# Reading a nanobody interface with a Clostridiaceae transglycosylase

The starting design is a 126-residue nanobody modelled against a transglycosylase from Clostridiaceae, where it sits mainly along a helix rich in lysine and arginine.

Target sequence, possibly a single domain: MKVICDNCKREFEMSQDKLKEKYLGAMYTEVCYECPYCNQKHLVCVMNTKCRKLKRRIKIKSLRKFKNTNDMDKVLADKDIDNIQKEFKKEMNRINGK

Starting nanobody: QVQLQESGGGLVQAGGSLRLSCAASGGTISTYDLAWFRQAPGKAREFAAGITDDGDYTDYEDSVKGRFTISRDNAKNTMYLQMNSLKPEDTAVYYCAAREDDVYSGQSPYDAKPYWGKGTQVTVSS

Backbone model:
Amino acid sequence: MKVICDNCKREFEMSQDKLKEKYLGAMYTEVCYECPYCNQKHLVCVMNTKCRKLKRRIKIKSLRKFKNTNDMDKVLADKDIDNIQKEFKKEMNRINGK
Amino acid sequence: QVQLQESGGGLVQAGGSLRLSCAASGGTISTYDLAWFRQAPGKAREFAAGITDDGDYTDYEDSVKGRFTISRDNAKNTMYLQMNSLKPEDTAVYYCAAREDDVYSGQSPYDAKPYWGKGTQVTVSS
């Protein structure tokens, strides 16, 4: 995704690997990125404790999915992860006003 | 896209140690889950060890637990496998693999399929 920094007016490509998480206190974590040219911080969204726990569950199950070598185990792993992703997206939308 | 290159394989006597490296180029692996797989002669490729993108969770096949340690250095765009107390049955071609986790699925057209290295031979003599 291409973005324009509102501080230095330069365009750059925004991707998942540029996102940073920072604990804000009061059980919230911000998700942000920094402009590669001027280091201006840009807020994307916030996560509450429920979102962080759901994200961690997805991460662990995604890693374990590497083990699956047959089609049935892959289908079951994908379905389980998909259910958790739906819950994660729902809660993220709720707390970020989407 | 991301390219992976293994190194550190070789011949070692049983009980010995090796450290494998997997260097990435053409992109950062900081958002990728990483794993080592191995393929012994005449066998299917099998999972040996894995590590999450943030490094907070690791997983090992039972036959290597306590002997192998996976680690990552995102600043160097590199993953490692420390292999101790090696046995003849550890003889295999070792492959590194990288796949984006499923947290933000649909962010990349290649998220569902891992990138693979070309492999490095490890031979453990009795």
């Amino acid at each position: 995704m291409k973005v324009i920094c509102d501080n230095c007016k330069r365009e750059f490509e925004m991707s998942q690997d540029k996102l940073k998480e920072k604990y804000l206190g009061a059980m919230y974590t911000e998700v942000c990125y920094e402009c590669p040219y001027c280091n201006q911080k840009h807020l994307v969204c916030v996560m509450n404790t429920k979102c962080r726990k759901l994200k961690r569950r997805i991460k662990i199950k995604s890693l374990r999915k590497f083990k699956n070598t047959n089609d049935m185990d892959k289908v079951l792993a994908d379905k389980d992860i998909d259910n958790i992703q739906k819950e994660f997206k729902k809660e993220m939308n709720r707390i970020n006003g989407k | 896209q991301v390219q992976l290159q293994e190194s550190g394989g070789g011949l070692v006597q049983a009980g010995g140690s090796l450290r494998l490296s997997c260097a990435a180029s053409g992109g950062t692996i900081s958002t990728y889950d990483l794993a080592w797989f191995r393929q012994a002669p005449g066998k299917a490729r099998e999972f040996a060890a894995g590590i999450t993108d943030d490094g907070d969770y690791t997983d090992y096949e039972d036959s290597v637990k306590g002997r192998f340690t996976i680690s990552r250095d995102n600043a160097k765009n590199t993953m490692y496998l420390q292999m101790n107390s090696l046995k003849p049955e550890d003889t295999a071609v070792y492959y590194c693999a990288a796949r984006e986790d499923d947290v933000y699925s649909g962010q990349s057209p290649y998220d569902a399929k891992p990138y693979w290295g070309k492999g490095t031979q490890v031979t453990v003599s009795s």

Numbering runs sequentially along each chain and follows no antibody scheme. Binder Ala35, Phe37, Ala97, Arg99 and Pro114 surround target Phe66, while binder Asp33, Thr52 and Tyr57 cover target Leu63. In CDR2, Asp53 and Asp59 form salt bridges to target Lys59 and Lys67, respectively. CDR1 also reaches target Gln16 and Asp17, and CDR3 reaches target Lys55 and Phe88.

Every structure and binding outcome here comes from computation, with nothing measured.

## Candidate 1: threonine 28 to valine, threonine 52 to glycine

The predicted effect of this pair on binding, judged against the starting design, is a reduction. Binder Thr28 originally rests against target Asp17, and binder Thr52 against target Leu63. Valine removes a hydroxyl and glycine a whole side chain, so either could matter, but the candidate cannot be placed reliably on the target. The starting design remains the current lead.

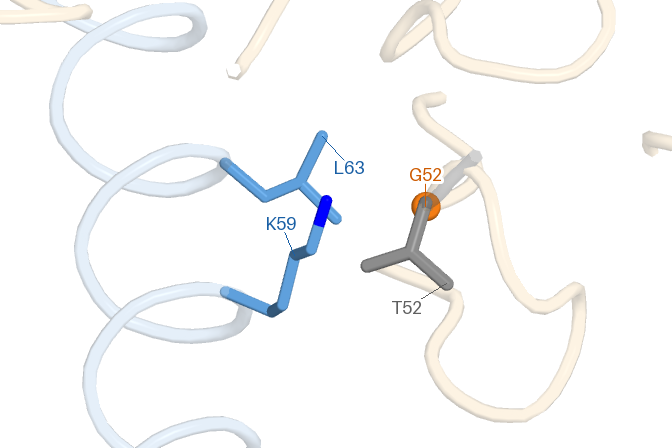
Threonine 52 to glycine, with the old side chain in gray, the new residue in orange, and target Lys59 and Leu63 in blue. Each close-up shows one of several predicted models, with close polar atoms joined by dashes; the description keeps to bonds found in a majority of the models.

## Candidate 2: threonine 28 to serine, aspartate 102 to proline

Bottom line on these substitutions: poorer predicted binding. Serine trims a methyl group beside target Asp17. Binder Asp102 has no stable target contact, though proline could restrict the shape of CDR3. With no dependable pose the cause stays open, and the candidate is dropped.

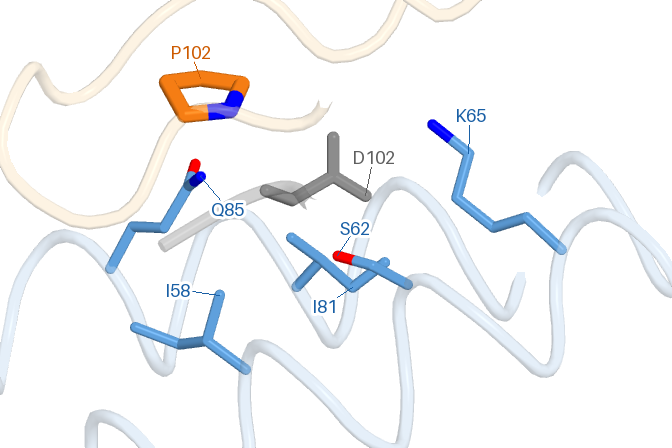
Aspartate 102 to proline, shown with target Ser62, Lys65 and Gln85.

## Candidate 3: glycine 50 to arginine

Owing to the change from glycine 50 to arginine, the modelled complex weakens greatly. Binder Gly50 only grazes target Leu63, and the arginine version finds no convincing pose. A long, positive side chain plausibly has too little room here and may be repelled by the basic helix. Glycine stays.

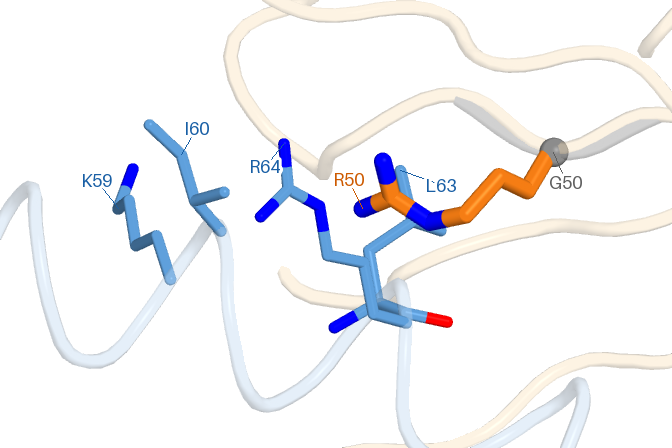
Glycine 50 to arginine, laid onto the earlier design's pose with target Lys59, Ile60, Leu63 and Arg64.

## Candidate 4: threonine 31 to asparagine, serine 105 to threonine, serine 108 to proline

This triple substitution is about neutral for predicted affinity. Binder Thr31 lies against target Gln16 and Asp17, whereas asparagine gives up Asp17 and hydrogen-bonds to the Gln16 backbone, possibly an even trade. Binder positions 105 and 108 make no lasting contact before or after, and binder Thr52 picks up target Lys59. The current lead is unchanged.

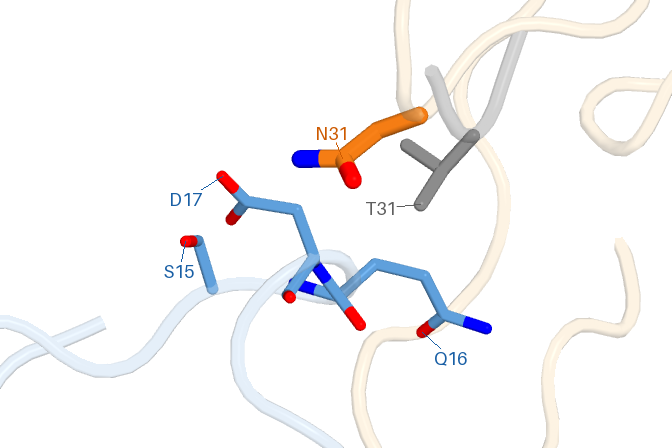
Threonine 31 to asparagine, with target Ser15, Gln16 and Asp17.

## Candidate 5: glycine 50 to lysine, arginine 99 to histidine

Judged against the current lead, the computed effect of this pair is a large reduction in binding. Binder Arg99 normally hydrogen-bonds to the side chain and backbone of target Ser62 and leans on Phe66. Histidine may be too short for that role, while lysine again puts bulk and positive charge at binder position 50. No trustworthy pose emerges, and neither substitution is kept.

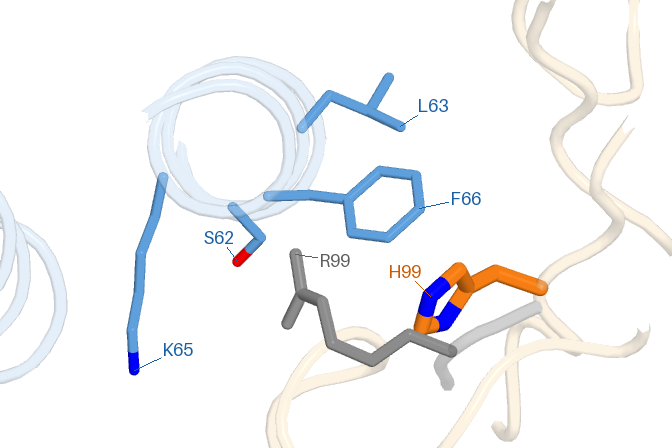
Arginine 99 to histidine, with target Ser62, Leu63, Lys65 and Phe66.

## Candidate 6: threonine 28 to serine, aspartate 101 to asparagine

Bottom line on this pair: improved predicted binding. Binder Ser28 touches target Asp17 more lightly than threonine does. Binder Asp101 brushes target Gln16, Lys59 and Ser62, and asparagine retains only the faint Ser62 contact. These contacts do not explain the gain, and neither substitution can take sole credit. Both enter the current lead.

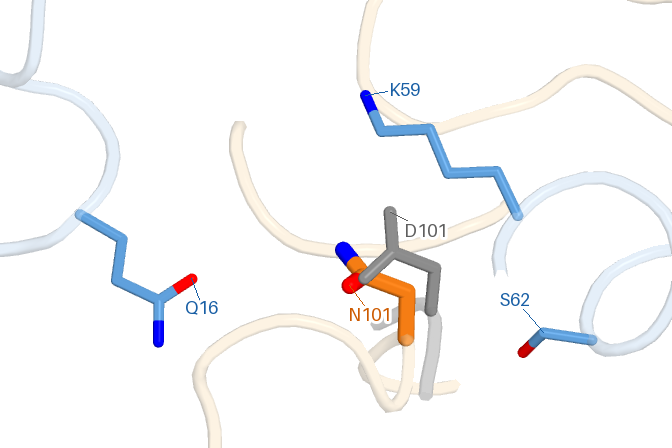
Aspartate 101 to asparagine, with target Gln16, Lys59 and Ser62.

## Candidate 7: tyrosine 104 to phenylalanine

The tyrosine 104 to phenylalanine substitution reduces predicted affinity for the target. Tyrosine contacts target Gln16 and Lys55, hydrogen-bonding to the latter. Phenylalanine lies against target Met47, Lys55 and Phe88 without that bond. Since only the hydroxyl is removed, it probably helps anchor the ring in this partly polar site. Tyrosine stays.

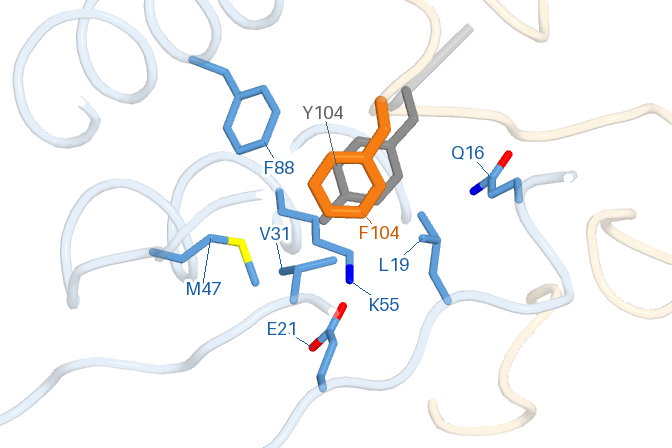
Tyrosine 104 to phenylalanine, with target Gln16, Met47, Lys55 and Phe88.

## Candidate 8: aspartate 53 to glycine, glutamate 100 to leucine

With these two substitutions, the complex is predicted to weaken. Glycine removes the salt bridge from binder Asp53 to target Lys59, while binder position 100 has no stable contact in either form. The lost bridge is a plausible cause, and a new one between binder Asp56 and target Arg56 apparently cannot compensate. The pair is discarded.

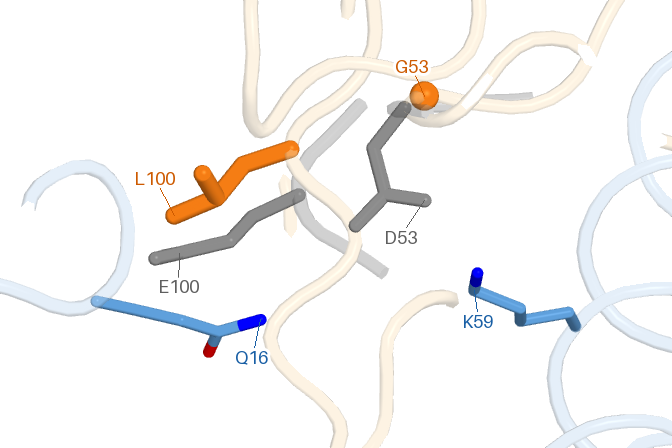
Aspartate 53 to glycine and glutamate 100 to leucine, with target Gln16 and Lys59.

## Candidate 9: aspartate 33 to asparagine

The effect of aspartate 33 to asparagine on predicted binding is an improvement over the current lead. Asparagine keeps the hydrogen bond to target Ser62 and the Leu63 contact but lets go of Phe66. Elsewhere, binder Asp56 gains a salt bridge to target Arg56. A neutral amide is probably easier to bury beside leucine than a charged carboxylate. Asn33 is carried forward.

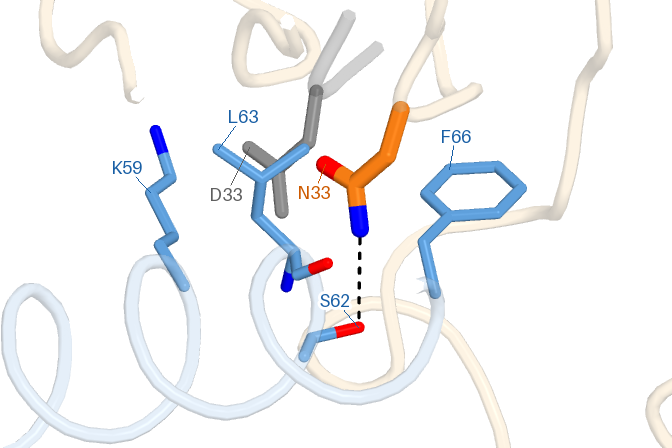
Aspartate 33 to asparagine, with target Lys59, Ser62, Leu63 and Phe66.

## Candidate 10: serine 30 to arginine, valine 103 to isoleucine, glutamine 107 to tyrosine

Bottom line on this trio: improved predicted binding, with a shifted pose. Where binder Ser30 has no lasting contact, arginine hydrogen-bonds to the backbone of target Asp17 and Leu19. Binder Ile103 keeps valine's contact with target Lys55 but trades Ile58 and Lys59 for Gln16, which it also engages through a backbone hydrogen bond. Binder Gln107 only skims target Asp82 and Gln85, whereas tyrosine settles against Cys45, Met92, Asn96 and Lys98 and hydrogen-bonds to Asn93.

Binder Asp56, Glu100 and Tyr104 also gain contacts with target Lys59, Gln16 and Glu21, respectively. The broader footprint probably explains the gain, though the credit belongs to the group. All three join the current lead.

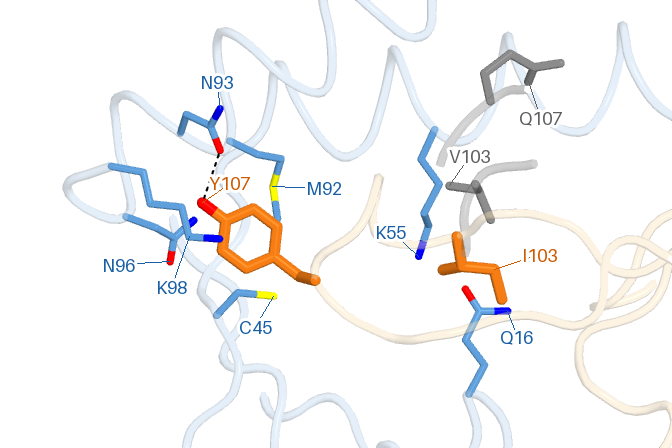
Glutamine 107 to tyrosine and valine 103 to isoleucine, with the old binder laid onto the new pose near target Gln16, Lys55, Met92 and Asn93.

## Candidate 11: arginine 99 to lysine, aspartate 102 to proline, tyrosine 104 to phenylalanine

Together these substitutions reduce computed affinity. Each removes a hydrogen bond: binder Arg99 to the target Ser62 backbone, binder Asp102 to target Gln85, and binder Tyr104 to target Glu21. Binder Tyr107 also loses its bond to target Asn93. Any of these losses could contribute, and the current lead stands.

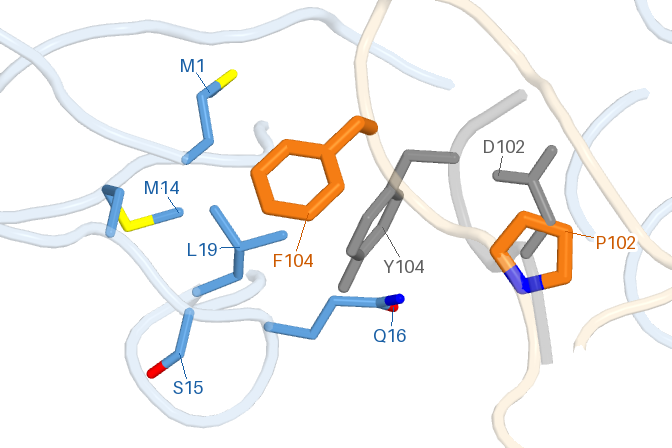
Tyrosine 104 to phenylalanine and aspartate 102 to proline, with the old binder laid onto the new pose near target Gln16 and Leu19.

## Candidate 12: alanine 35 to lysine, tyrosine 57 to valine, tyrosine 107 to phenylalanine

Owing to these substitutions, the modelled complex weakens sharply. Lysine puts bulk and charge where binder Ala35 meets target Phe66. Valine removes the Tyr57 side chain that covers target Ile60 and Leu63 and hydrogen-bonds to Arg64, and phenylalanine lacks the hydroxyl that reaches target Asn93. Without a reliable pose these are only possible causes. None of the three is kept.

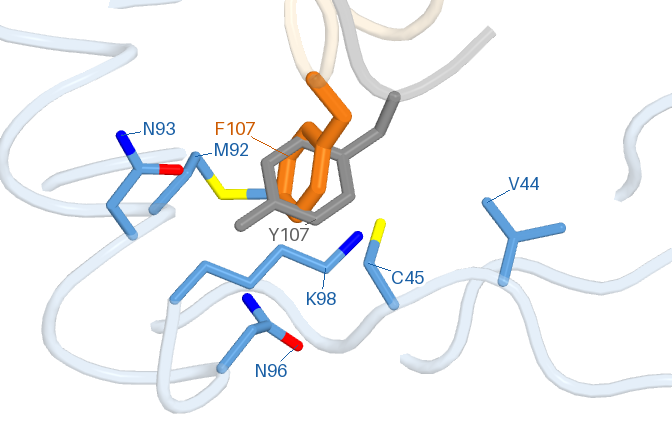
Tyrosine 107 to phenylalanine, with target Cys45, Met92, Asn93 and Asn96.

## Candidate 13: leucine 34 to methionine

The predicted effect of leucine 34 to methionine, judged against the current lead, is roughly neutral. Both side chains make only marginal contact with target Leu63 and Phe66, consistent with a conservative swap that the target hardly senses. Leucine is retained.

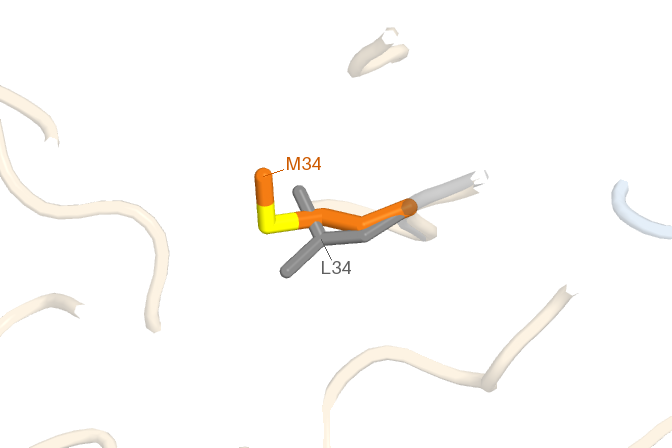
Leucine 34 to methionine, with no target residue near enough to draw.

## Candidate 14: arginine 99 to lysine, tyrosine 104 to phenylalanine

Bottom line on this pair: much poorer predicted binding. Binder Lys99 still meets target Phe66 and sits near the like charge of Lys65, but lacks arginine's bond to the Ser62 backbone. Binder Phe104 keeps target Leu19, Val31 and Met47 and adds Lys55, while losing Gln16 and Glu21. The missing hydrogen bonds may let CDR3 slip, and the pair is dropped.

Candidate 11 differs only by also carrying Pro102 and loses less, so proline seems to soften the damage in this background. The contacts do not show why.

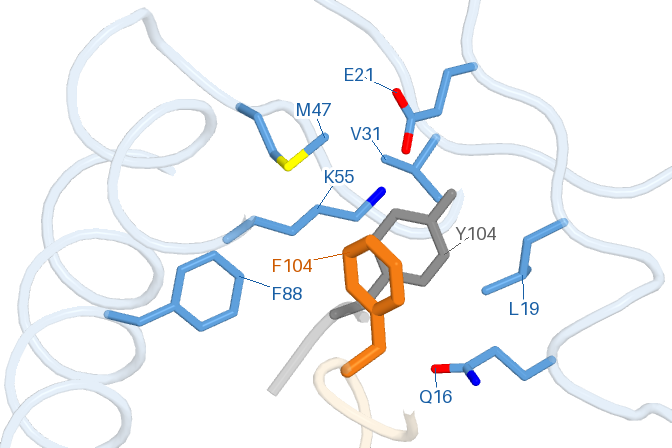
Tyrosine 104 to phenylalanine, with target Leu19, Glu21, Val31 and Met47.

## Candidate 15: arginine 99 to lysine, glycine 106 to glutamate

With these substitutions, the complex is expected to weaken. Lysine again misses the target Ser62 backbone, and glutamate only brushes target Lys89 where glycine has no regular contact. Binder Tyr104 also separates from target Glu21. Every Lys99 candidate so far fares worse, which suggests arginine matters, although none tests it alone. The current lead holds.

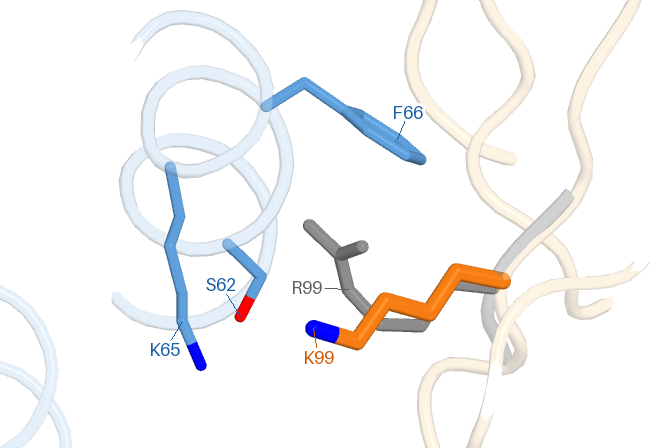
Arginine 99 to lysine, with target Ser62, Lys65 and Phe66.

## Candidate 16: threonine 31 to serine

The threonine 31 to serine substitution reduces predicted affinity. Threonine fits against target Gln16 and Asp17, which serine hardly reaches, and binder Arg30 and Ile103 lose some contact with the same patch. Given that asparagine is tolerated within candidate 4, the position probably needs more bulk than serine offers. Threonine stays.

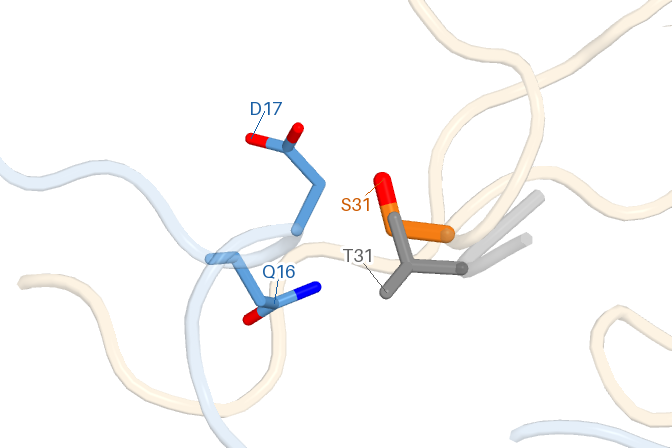
Threonine 31 to serine, with target Gln16 and Asp17.

## Candidate 17: asparagine 33 to aspartate, serine 105 to threonine

The computed effect of this pair on binding is a large reduction, and the pose moves. Binder Asn33 hydrogen-bonds to the target Lys59 backbone and contacts Leu63, whereas aspartate meets only Phe66. Binder Thr105 loses serine's contacts with target Phe88 and Lys89, and binder Thr52, Asp56 and Asn101 release target Lys59. The result fits the preference for asparagine in candidate 9, but threonine may contribute now that position 105 is in the interface. Neither is kept.

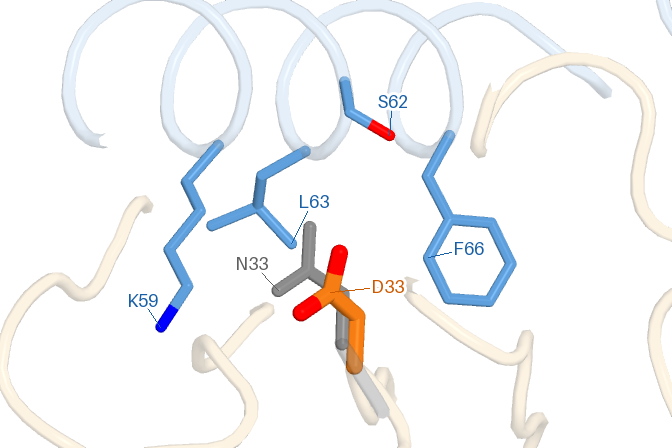
Asparagine 33 to aspartate, with target Lys59, Ser62, Leu63 and Phe66.

## The final design and what the predictions favor

Candidate 10 is the best overall. It differs from the start at Ser28, Arg30, Asn33, Asn101, Ile103 and Tyr107, and is predicted to bind far better, with moderate confidence in the modelled interface.

Final nanobody: QVQLQESGGGLVQAGGSLRLSCAASGGSIRTYNLAWFRQAPGKAREFAAGITDDGDYTDYEDSVKGRFTISRDNAKNTMYLQMNSLKPEDTAVYYCAARENDIYSGYSPYDAKPYWGKGTQVTVSS

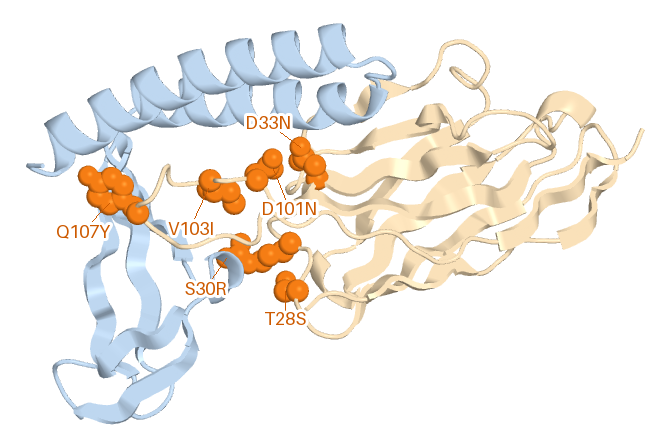
The whole final complex, with the target in pale blue, the binder in pale orange and side chains that differ from the start as orange spheres.

Along the target's basic helix, the predictions favor an uncharged core with acidic residues beside it. Binder Ala35, Phe37, Phe47 and Ala97 enclose target Phe66, while binder Thr52, Tyr57 and a neutral Asn33 cover target Leu63. Binder aspartates 53, 54, 56 and 59 meet the positive charges of target Arg56, Lys59 and Lys67. Binder Arg99 looks like a useful exception because it bonds to the target Ser62 backbone.

Beyond that helix, the models favor side chains that combine surface contact with hydrogen bonding: binder Tyr104 at target Glu21, binder Tyr107 at target Met92 and Asn93, and binder Arg30 at target Asp17, although the last two are supported only as part of a group. Binder Thr31 and Ile103 fill in around target Gln16.

In the binder, the predictions argue against a long positive residue at 50, aspartate at 33, serine at 31 and phenylalanine at 104. Replacing Arg99 or Asp53 also looks risky, on evidence from combined substitutions only.